# Substitutions in a minibinder against NADH-quinone oxidoreductase subunit F

The starting design is a helical, 88-residue minibinder that rests its first and third helices on a largely acidic surface of its target, NADH-quinone oxidoreductase subunit F.

Starting design: DFRREAARLEKIMRRQMKKQGGEVYEELKPIVEKMIERIMKKFEEADKEEGLSEKEKMRFARKERMAVQREYRLMVEALEEEKARLNQ

Target, possibly one domain of the protein: MPYYKNHVFVCTNQRTDGRASCQDCGAQELRDHMKKRSKELGLLGKGEVRINSAGCLNRCDEGPVMVVYPQGTWYTFMDKEDIDEIVDEHLIKGNEVERLKLEND

Folding the sequences together gives this model.
Amino acid sequence: MPYYKNHVFVCTNQRTDGRASCQDCGAQELRDHMKKRSKELGLLGKGEVRINSAGCLNRCDEGPVMVVYPQGTWYTFMDKEDIDEIVDEHLIKGNEVERLKLEND
Amino acid sequence: DFRREAARLEKIMRRQMKKQGGEVYEELKPIVEKMIERIMKKFEEADKEEGLSEKEKMRFARKERMAVQREYRLMVEALEEEKARLNQ
């Protein structure tokens, strides 16, 4: 049984060599927003939801990306509205957000 | 859907540009408008492609938006470096 009901890893990697990075789209600011909204909704806590920054998750060309465990669901996102939908639908209701979901094939 | 993603990208790019102040904004505006025109045309052409599934169109959209966002970031950095150099 996983320790967190949902453990979110948000790529906030920034490259300086011209290659694509998730910070090209402001991923750190969006991750900070996700954490703030989740805190305001009472989701952050022991055994509940955890939202971490991560380095490159090797999917930056379809980025910005995050992955949510235990399901292993990958999302892309562009703005605060995308983040809010992931929080509201996935982290609260347990429903995957299909329009933002990345496929593994 | 694919058309919704294109409209959202345009809105996001205009918002990003407006967050820049003064002289940087003025230099960015004509360039970003050309970037938006170019990417919207690419999206329109991809939307008309009969051989692409919705999944393939969405993957195309994600890759193109990352490319244009990287281009925007590099352009802003170059403009800021040039301003710093000219002020020395």

On binder helix 1, R8 forms salt bridges with target D79 and D82, while I12 lies against target M78 and D79. On helix 3, K55, R59, R62, K63 and R73 pair with target acids, and M66 nestles against target C25 and G63.

Every structure and effect on binding described here comes from computation, with nothing measured experimentally. Each design is built from the best so far, called the parent. Residues belong to the binder unless marked as the target's.

## M66->K

What does M66->K do in the middle of helix 3?

It is predicted to be severely damaging. Methionine covers target C25 and G63, whereas the lysine design finds no reliable pose. Burying a charge on this uncharged patch is probably costly.

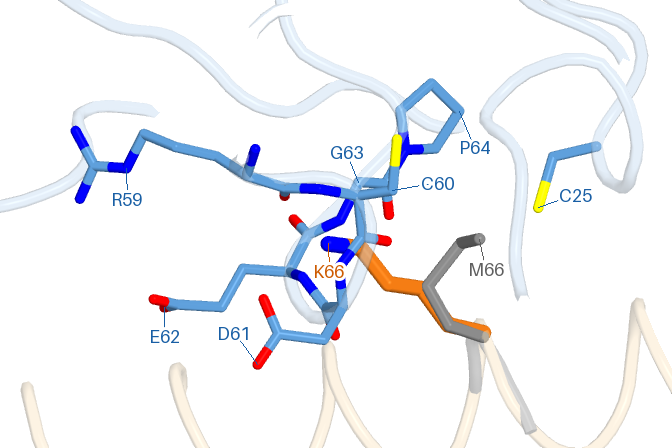
M66->K, overlaid on the parent's pose near target C25, G63 and P64, with the old side chain gray, the new one orange and target residues blue. In every panel, a dashed line is a polar contact in that particular model; the text follows the consensus of the predictions, so the two can differ.

## E5->Q and K63->N

How does the design fare with two neutral amides, E5->Q in helix 1 and K63->N in helix 3?

It ranks lower, and its placement is uncertain. In the parent, E5 only grazes target M78, but K63 forms a salt bridge with target D61. Losing that pair is a plausible cause, though neither substitution is tested alone.

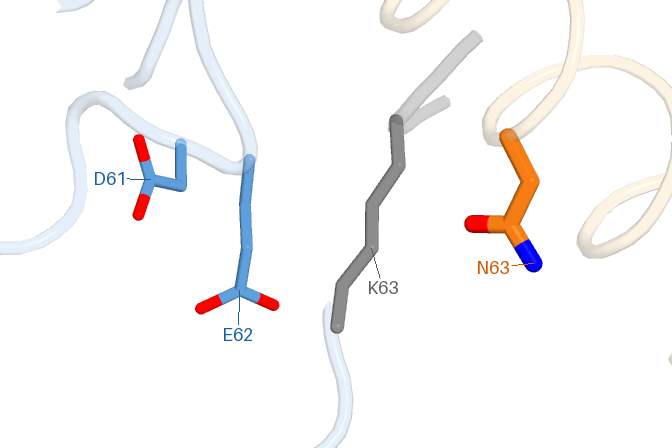
K63->N beside target D61 and E62.

## R8->F

What follows from R8->F, which puts an aromatic ring on helix 1?

The modelled interaction gets weaker, with no dependable pose. Phenylalanine cannot replace the salt bridges to target D79 and D82, which apparently outweigh any repulsion between R8 and nearby target R99.

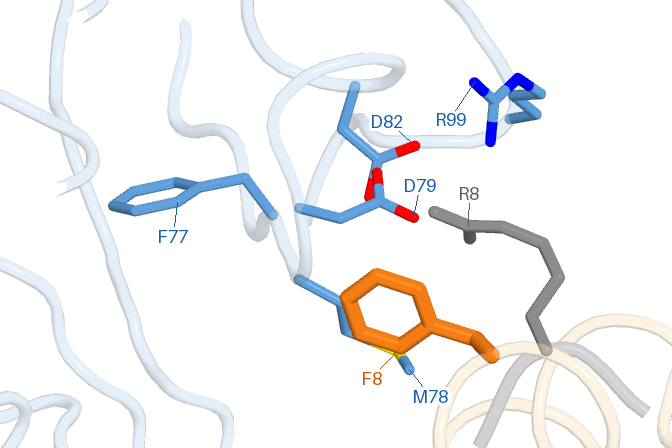
R8->F, overlaid on the parent's pose, near target M78, D79, D82 and R99.

## I12->V and E54->L

Where does a design with I12->V in helix 1 and E54->L in helix 3 rank?

It ranks higher and becomes the parent. The smaller valine still meets target M78 and D79, and position 54 has no lasting contact before or after. R8 now reaches target M78 and E81, and binder R15 pairs with target E29, while R59 and R62 lose contacts with target E62. Helix 1 may settle more favorably, but neither substitution can be credited separately.

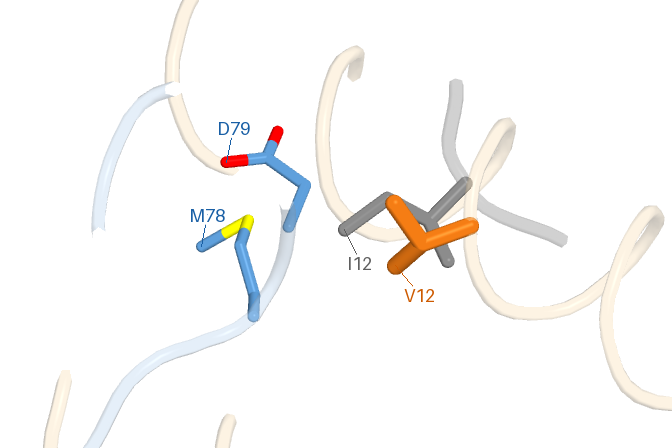
I12->V against target M78 and D79.

## R70->A

What happens when R70->A cuts a long helix 3 side chain to a methyl group?

The substitution is predicted to be advantageous and is carried forward. Arginine hydrogen-bonds to the backbone of target G18 and leans on target R19 and A20; alanine touches only the last. R73 gains a bond to the backbone of target R15, although M66 leaves target C25. Less bulk and positive charge may suit this arginine-bearing loop.

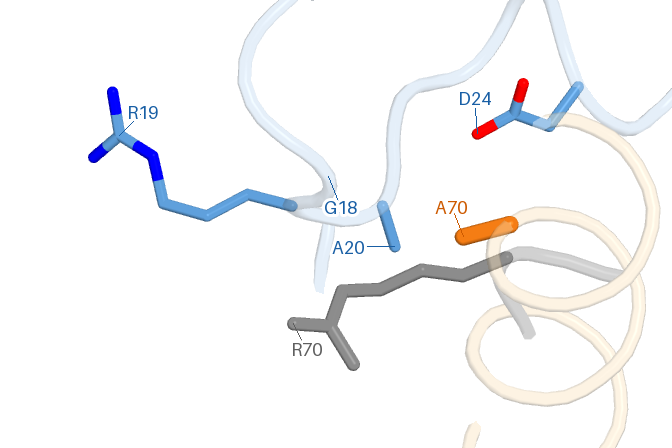
R70->A near target G18, R19, A20 and D24.

## R8->K and M58->P

How do R8->K and the helix 3 substitution M58->P act together?

A much weaker binder is expected, and no convincing pose emerges. Lysine keeps the charge but may not span target D79 and D82 as arginine does. M58 hardly meets target M78, yet proline could disrupt its helix. Either substitution could be responsible.

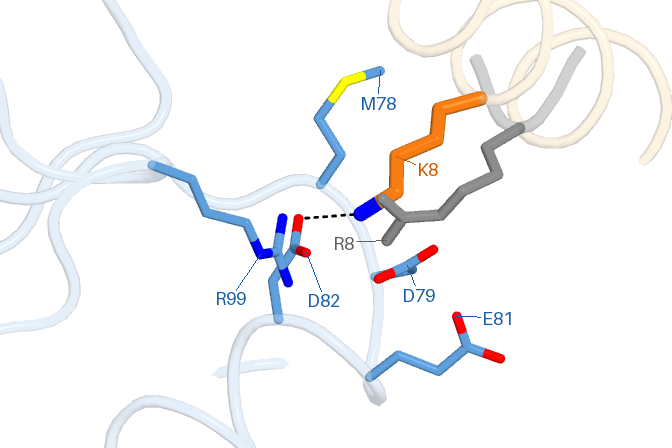
R8->K among target M78, D79, E81, D82 and R99.

## R65->D and L74->Y

What is the effect of R65->D with L74->Y, both on helix 3?

The design ranks far lower. In this parent, R65 rests on target C25 and bonds to its backbone, which the short aspartate no longer does. Tyrosine gives up leucine's contact with target G18, and Q69 and R73 also lose contacts. An added negative charge facing an acidic surface probably contributes.

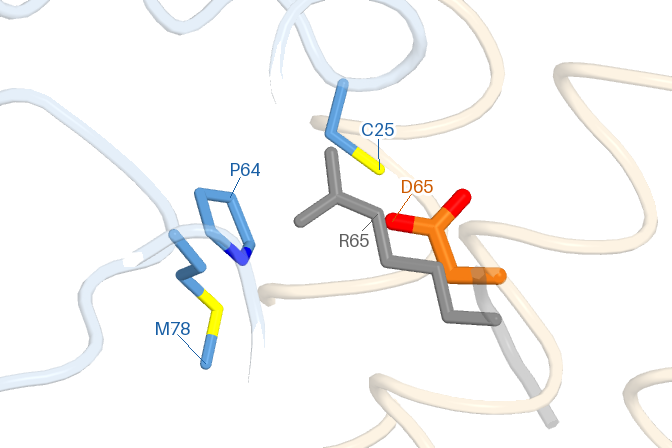
R65->D near target C25, P64 and M78.

## R8->Y and K63->H

What if R8->Y and K63->H replace two positive side chains with rings?

The pair is predicted to be highly damaging, leaving the pose unresolved. K63 only skims target D61 in this parent, so losing R8's salt bridges to target D79 and D82 seems the likelier cause.

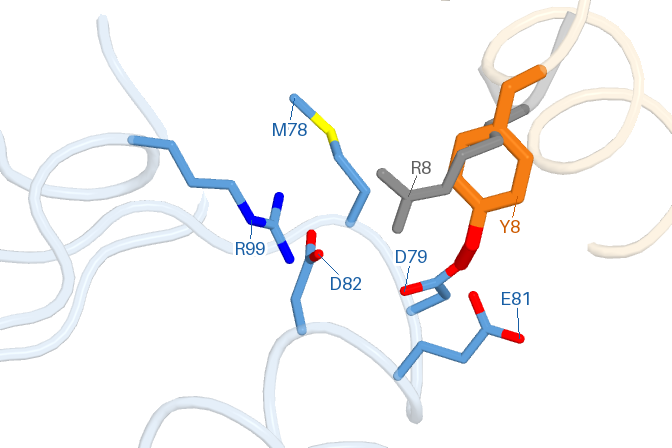
R8->Y beside target M78, D79, D82 and R99.

## Q69->M and E77->Q

How do Q69->M and E77->Q, farther along helix 3, change the prediction?

The modelled interaction gets stronger, and both substitutions enter the parent. Methionine gives up glutamine's bond to the backbone of target D24 but still lies across target D24 and C25. Q77 brushes target R15 and T16, where E77 has no stable contact. M66 regains target C25 and L74 meets target D17, though R65's backbone bond and some other contacts disappear. A more continuous nonpolar surface may help, as may removing an acid.

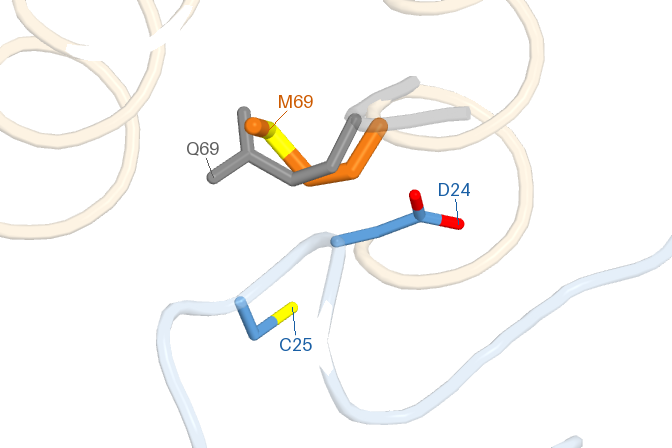
Q69->M against target D24 and C25.

## R65->Q

What does neutralizing position 65 with R65->Q do?

The design is expected to be a weaker binder. Both side chains touch target C25, while K55 trades packing on target E103 for bonds to target E98 and K101. With the local contact preserved, the lost positive charge is a reasonable explanation, consistent with the aspartate design.

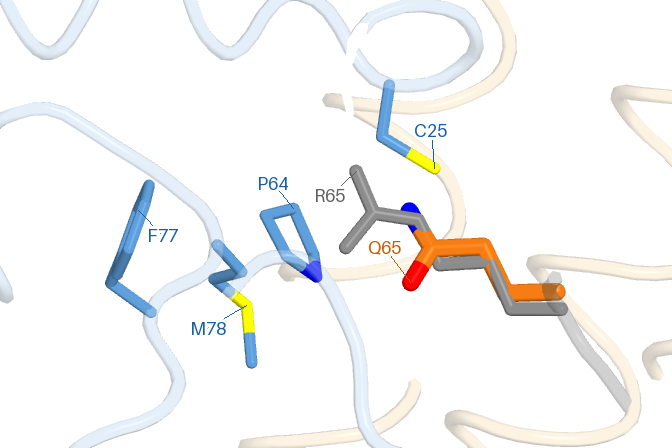
R65->Q near target C25, P64, F77 and M78.

## V32->A and R38->E

How does the design respond to V32->A and R38->E in helix 2?

They are predicted to be tolerated, ranking about level with the parent, which stays. Neither position engages the target before or after.

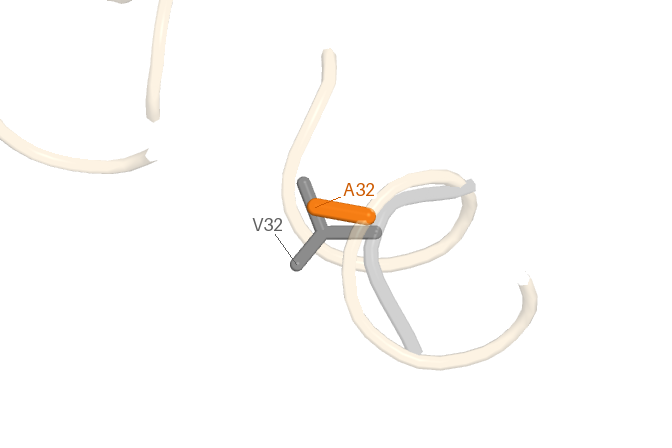
V32->A, with no target residue near enough to draw.

## R8->N and V12->W

What comes of combining R8->N and V12->W on helix 1?

The modelled interaction gets much weaker. Asparagine loses arginine's hold on target M78, D79 and D82. Tryptophan keeps valine's contact with target M78 and bonds to target D79, but the binder shifts, separating L9 from target M78 and Q16 from target C25. Lost salt bridges and added bulk could both contribute.

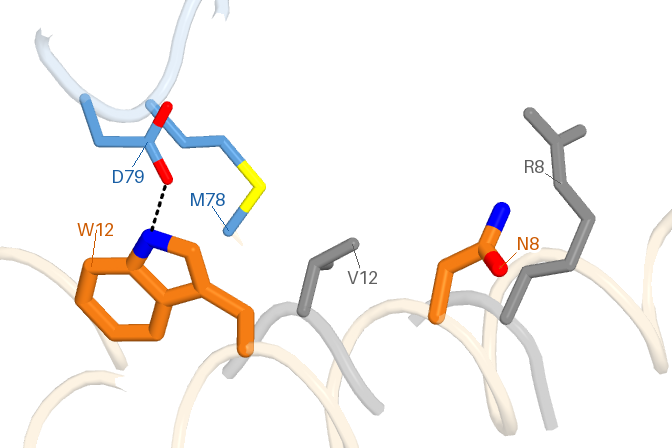
R8->N and V12->W near target M78 and D79, with the parent overlaid on the new pose.

## K11->R and R65->Q

How does R65->Q fare alongside K11->R in helix 1?

This design ranks lower than the parent. Position 11 stays out of the interface with either residue, Q65 retains target C25, and the surrounding changes match those of R65->Q alone, pointing to that substitution as the cause.

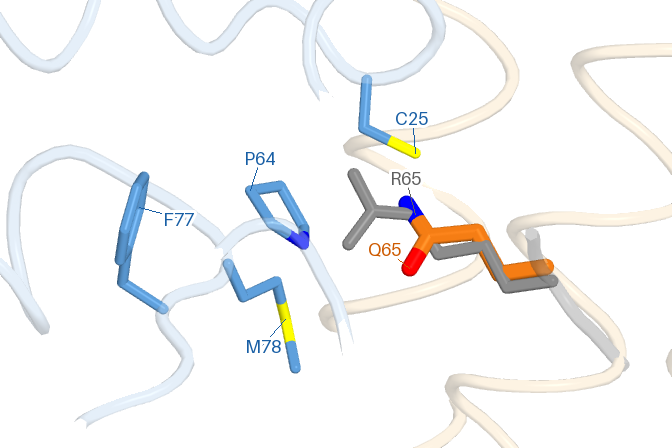
R65->Q beside target C25, P64, F77 and M78.

## R73->V

What does the small, branched side chain of R73->V do on helix 3?

It is predicted to be damaging. Arginine forms a salt bridge with target D24 and hydrogen-bonds to the backbone of target R15, D17 and R19. Valine merely rests against target D24, suggesting that packing cannot replace this polar network.

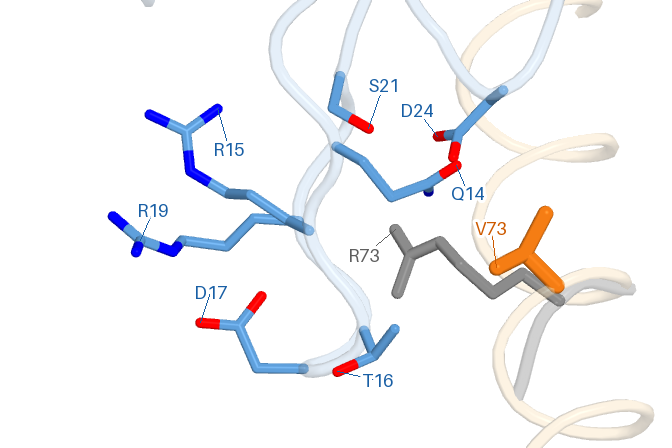
R73->V near target R15, D17, R19 and D24.

## Q20->R and R73->V

Where does R73->V rank when joined by Q20->R on helix 1?

The combination ranks lower than the parent. Q20 scarcely reaches target D24, whereas R20 bonds to target Q14 and the backbone of target Q23. These additions apparently fail to offset the bonds lost with R73.

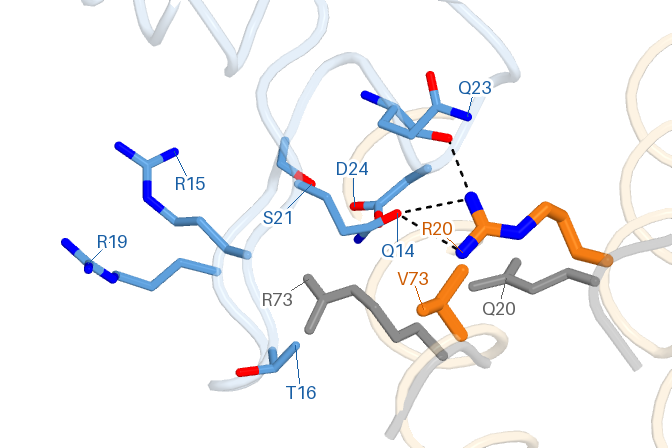
R73->V and Q20->R near target Q14, R15, R19, Q23 and D24.

## R59->K and Q77->N

What results from shortening two helix 3 side chains with R59->K and Q77->N?

Weaker binding is predicted. Lysine loses arginine's salt bridges to target E62 and E103, and asparagine loses glutamine's light touch on target R15 and T16. Reach and shape seem to matter even when charge is conserved.

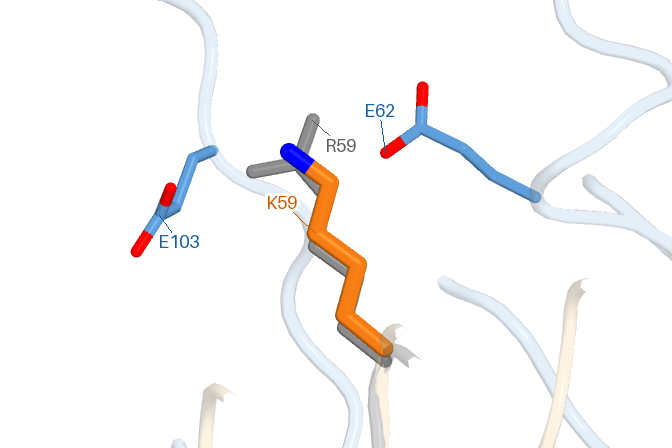
R59->K beside target E62 and E103.

## E27->D

What does E27->D, a shorter acid in helix 2, change?

The modelled interaction is essentially unchanged, and the parent is retained. Neither acid makes lasting contact with the target.

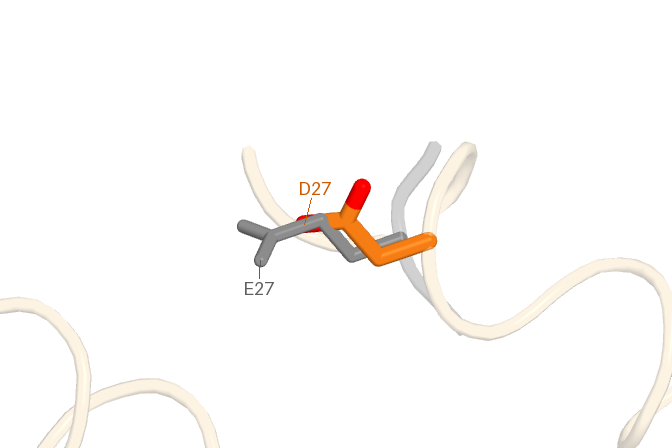
E27->D, with no target residue within drawing distance.

## E5->R

How does reversing a helix 1 charge with E5->R turn out?

The design is expected to be a far weaker binder. Glutamate grazes target M78, whereas arginine grazes target R99, and K55 stops packing against target E103. Repulsion near target R99 and binder R8 is possible, but such slight contacts do not explain so large a drop.

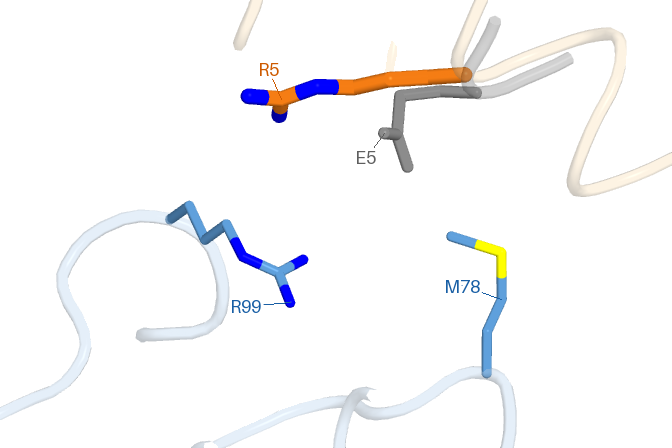
E5->R near target M78 and R99.

## The design with I12->V, E54->L, Q69->M, R70->A and E77->Q

The best design carries these five substitutions. It ranks far higher than the start, and its interface is predicted with confidence.

Final design: DFRREAARLEKVMRRQMKKQGGEVYEELKPIVEKMIERIMKKFEEADKEEGLSLKEKMRFARKERMAVMAEYRLMVQALEEEKARLNQ

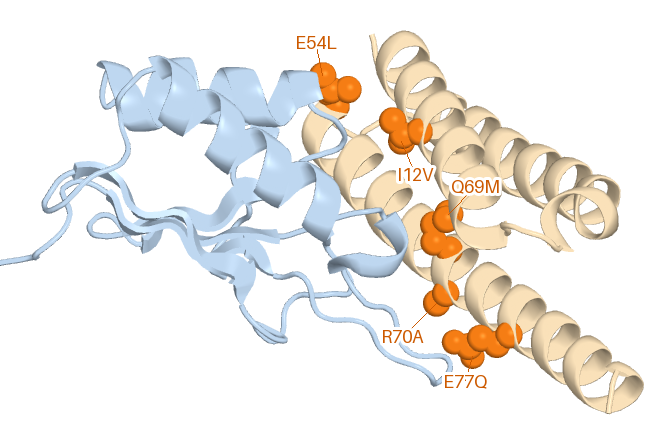
The whole final complex, with the target pale blue, the binder pale orange and side chains that differ from the start as orange spheres.

## What this target wants from a binder

The predictions favor a nonpolar center bordered by positive side chains. Binder M66 and M69 cover the area around target C25, while L9 and a compact V12 meet target M78. Alanine suits position 70, beside the target's loop.

Around that center, they favor arginine at position 8 for target D79 and D82, at 73 for target D24 and the loop backbone, and at 65 near target C25. Arginine at 59, pairing with target E62 and E103, also looks useful, although no design isolates it.

They disfavor lysine at 66, arginine at 5 and loss of those bordering arginines, so positive charge appears to help only where it is well placed. Proline at 58, tryptophan at 12 and aspartate at 65 also seem best avoided, on the evidence of paired substitutions. The helix 2 substitutions tried make little predicted difference.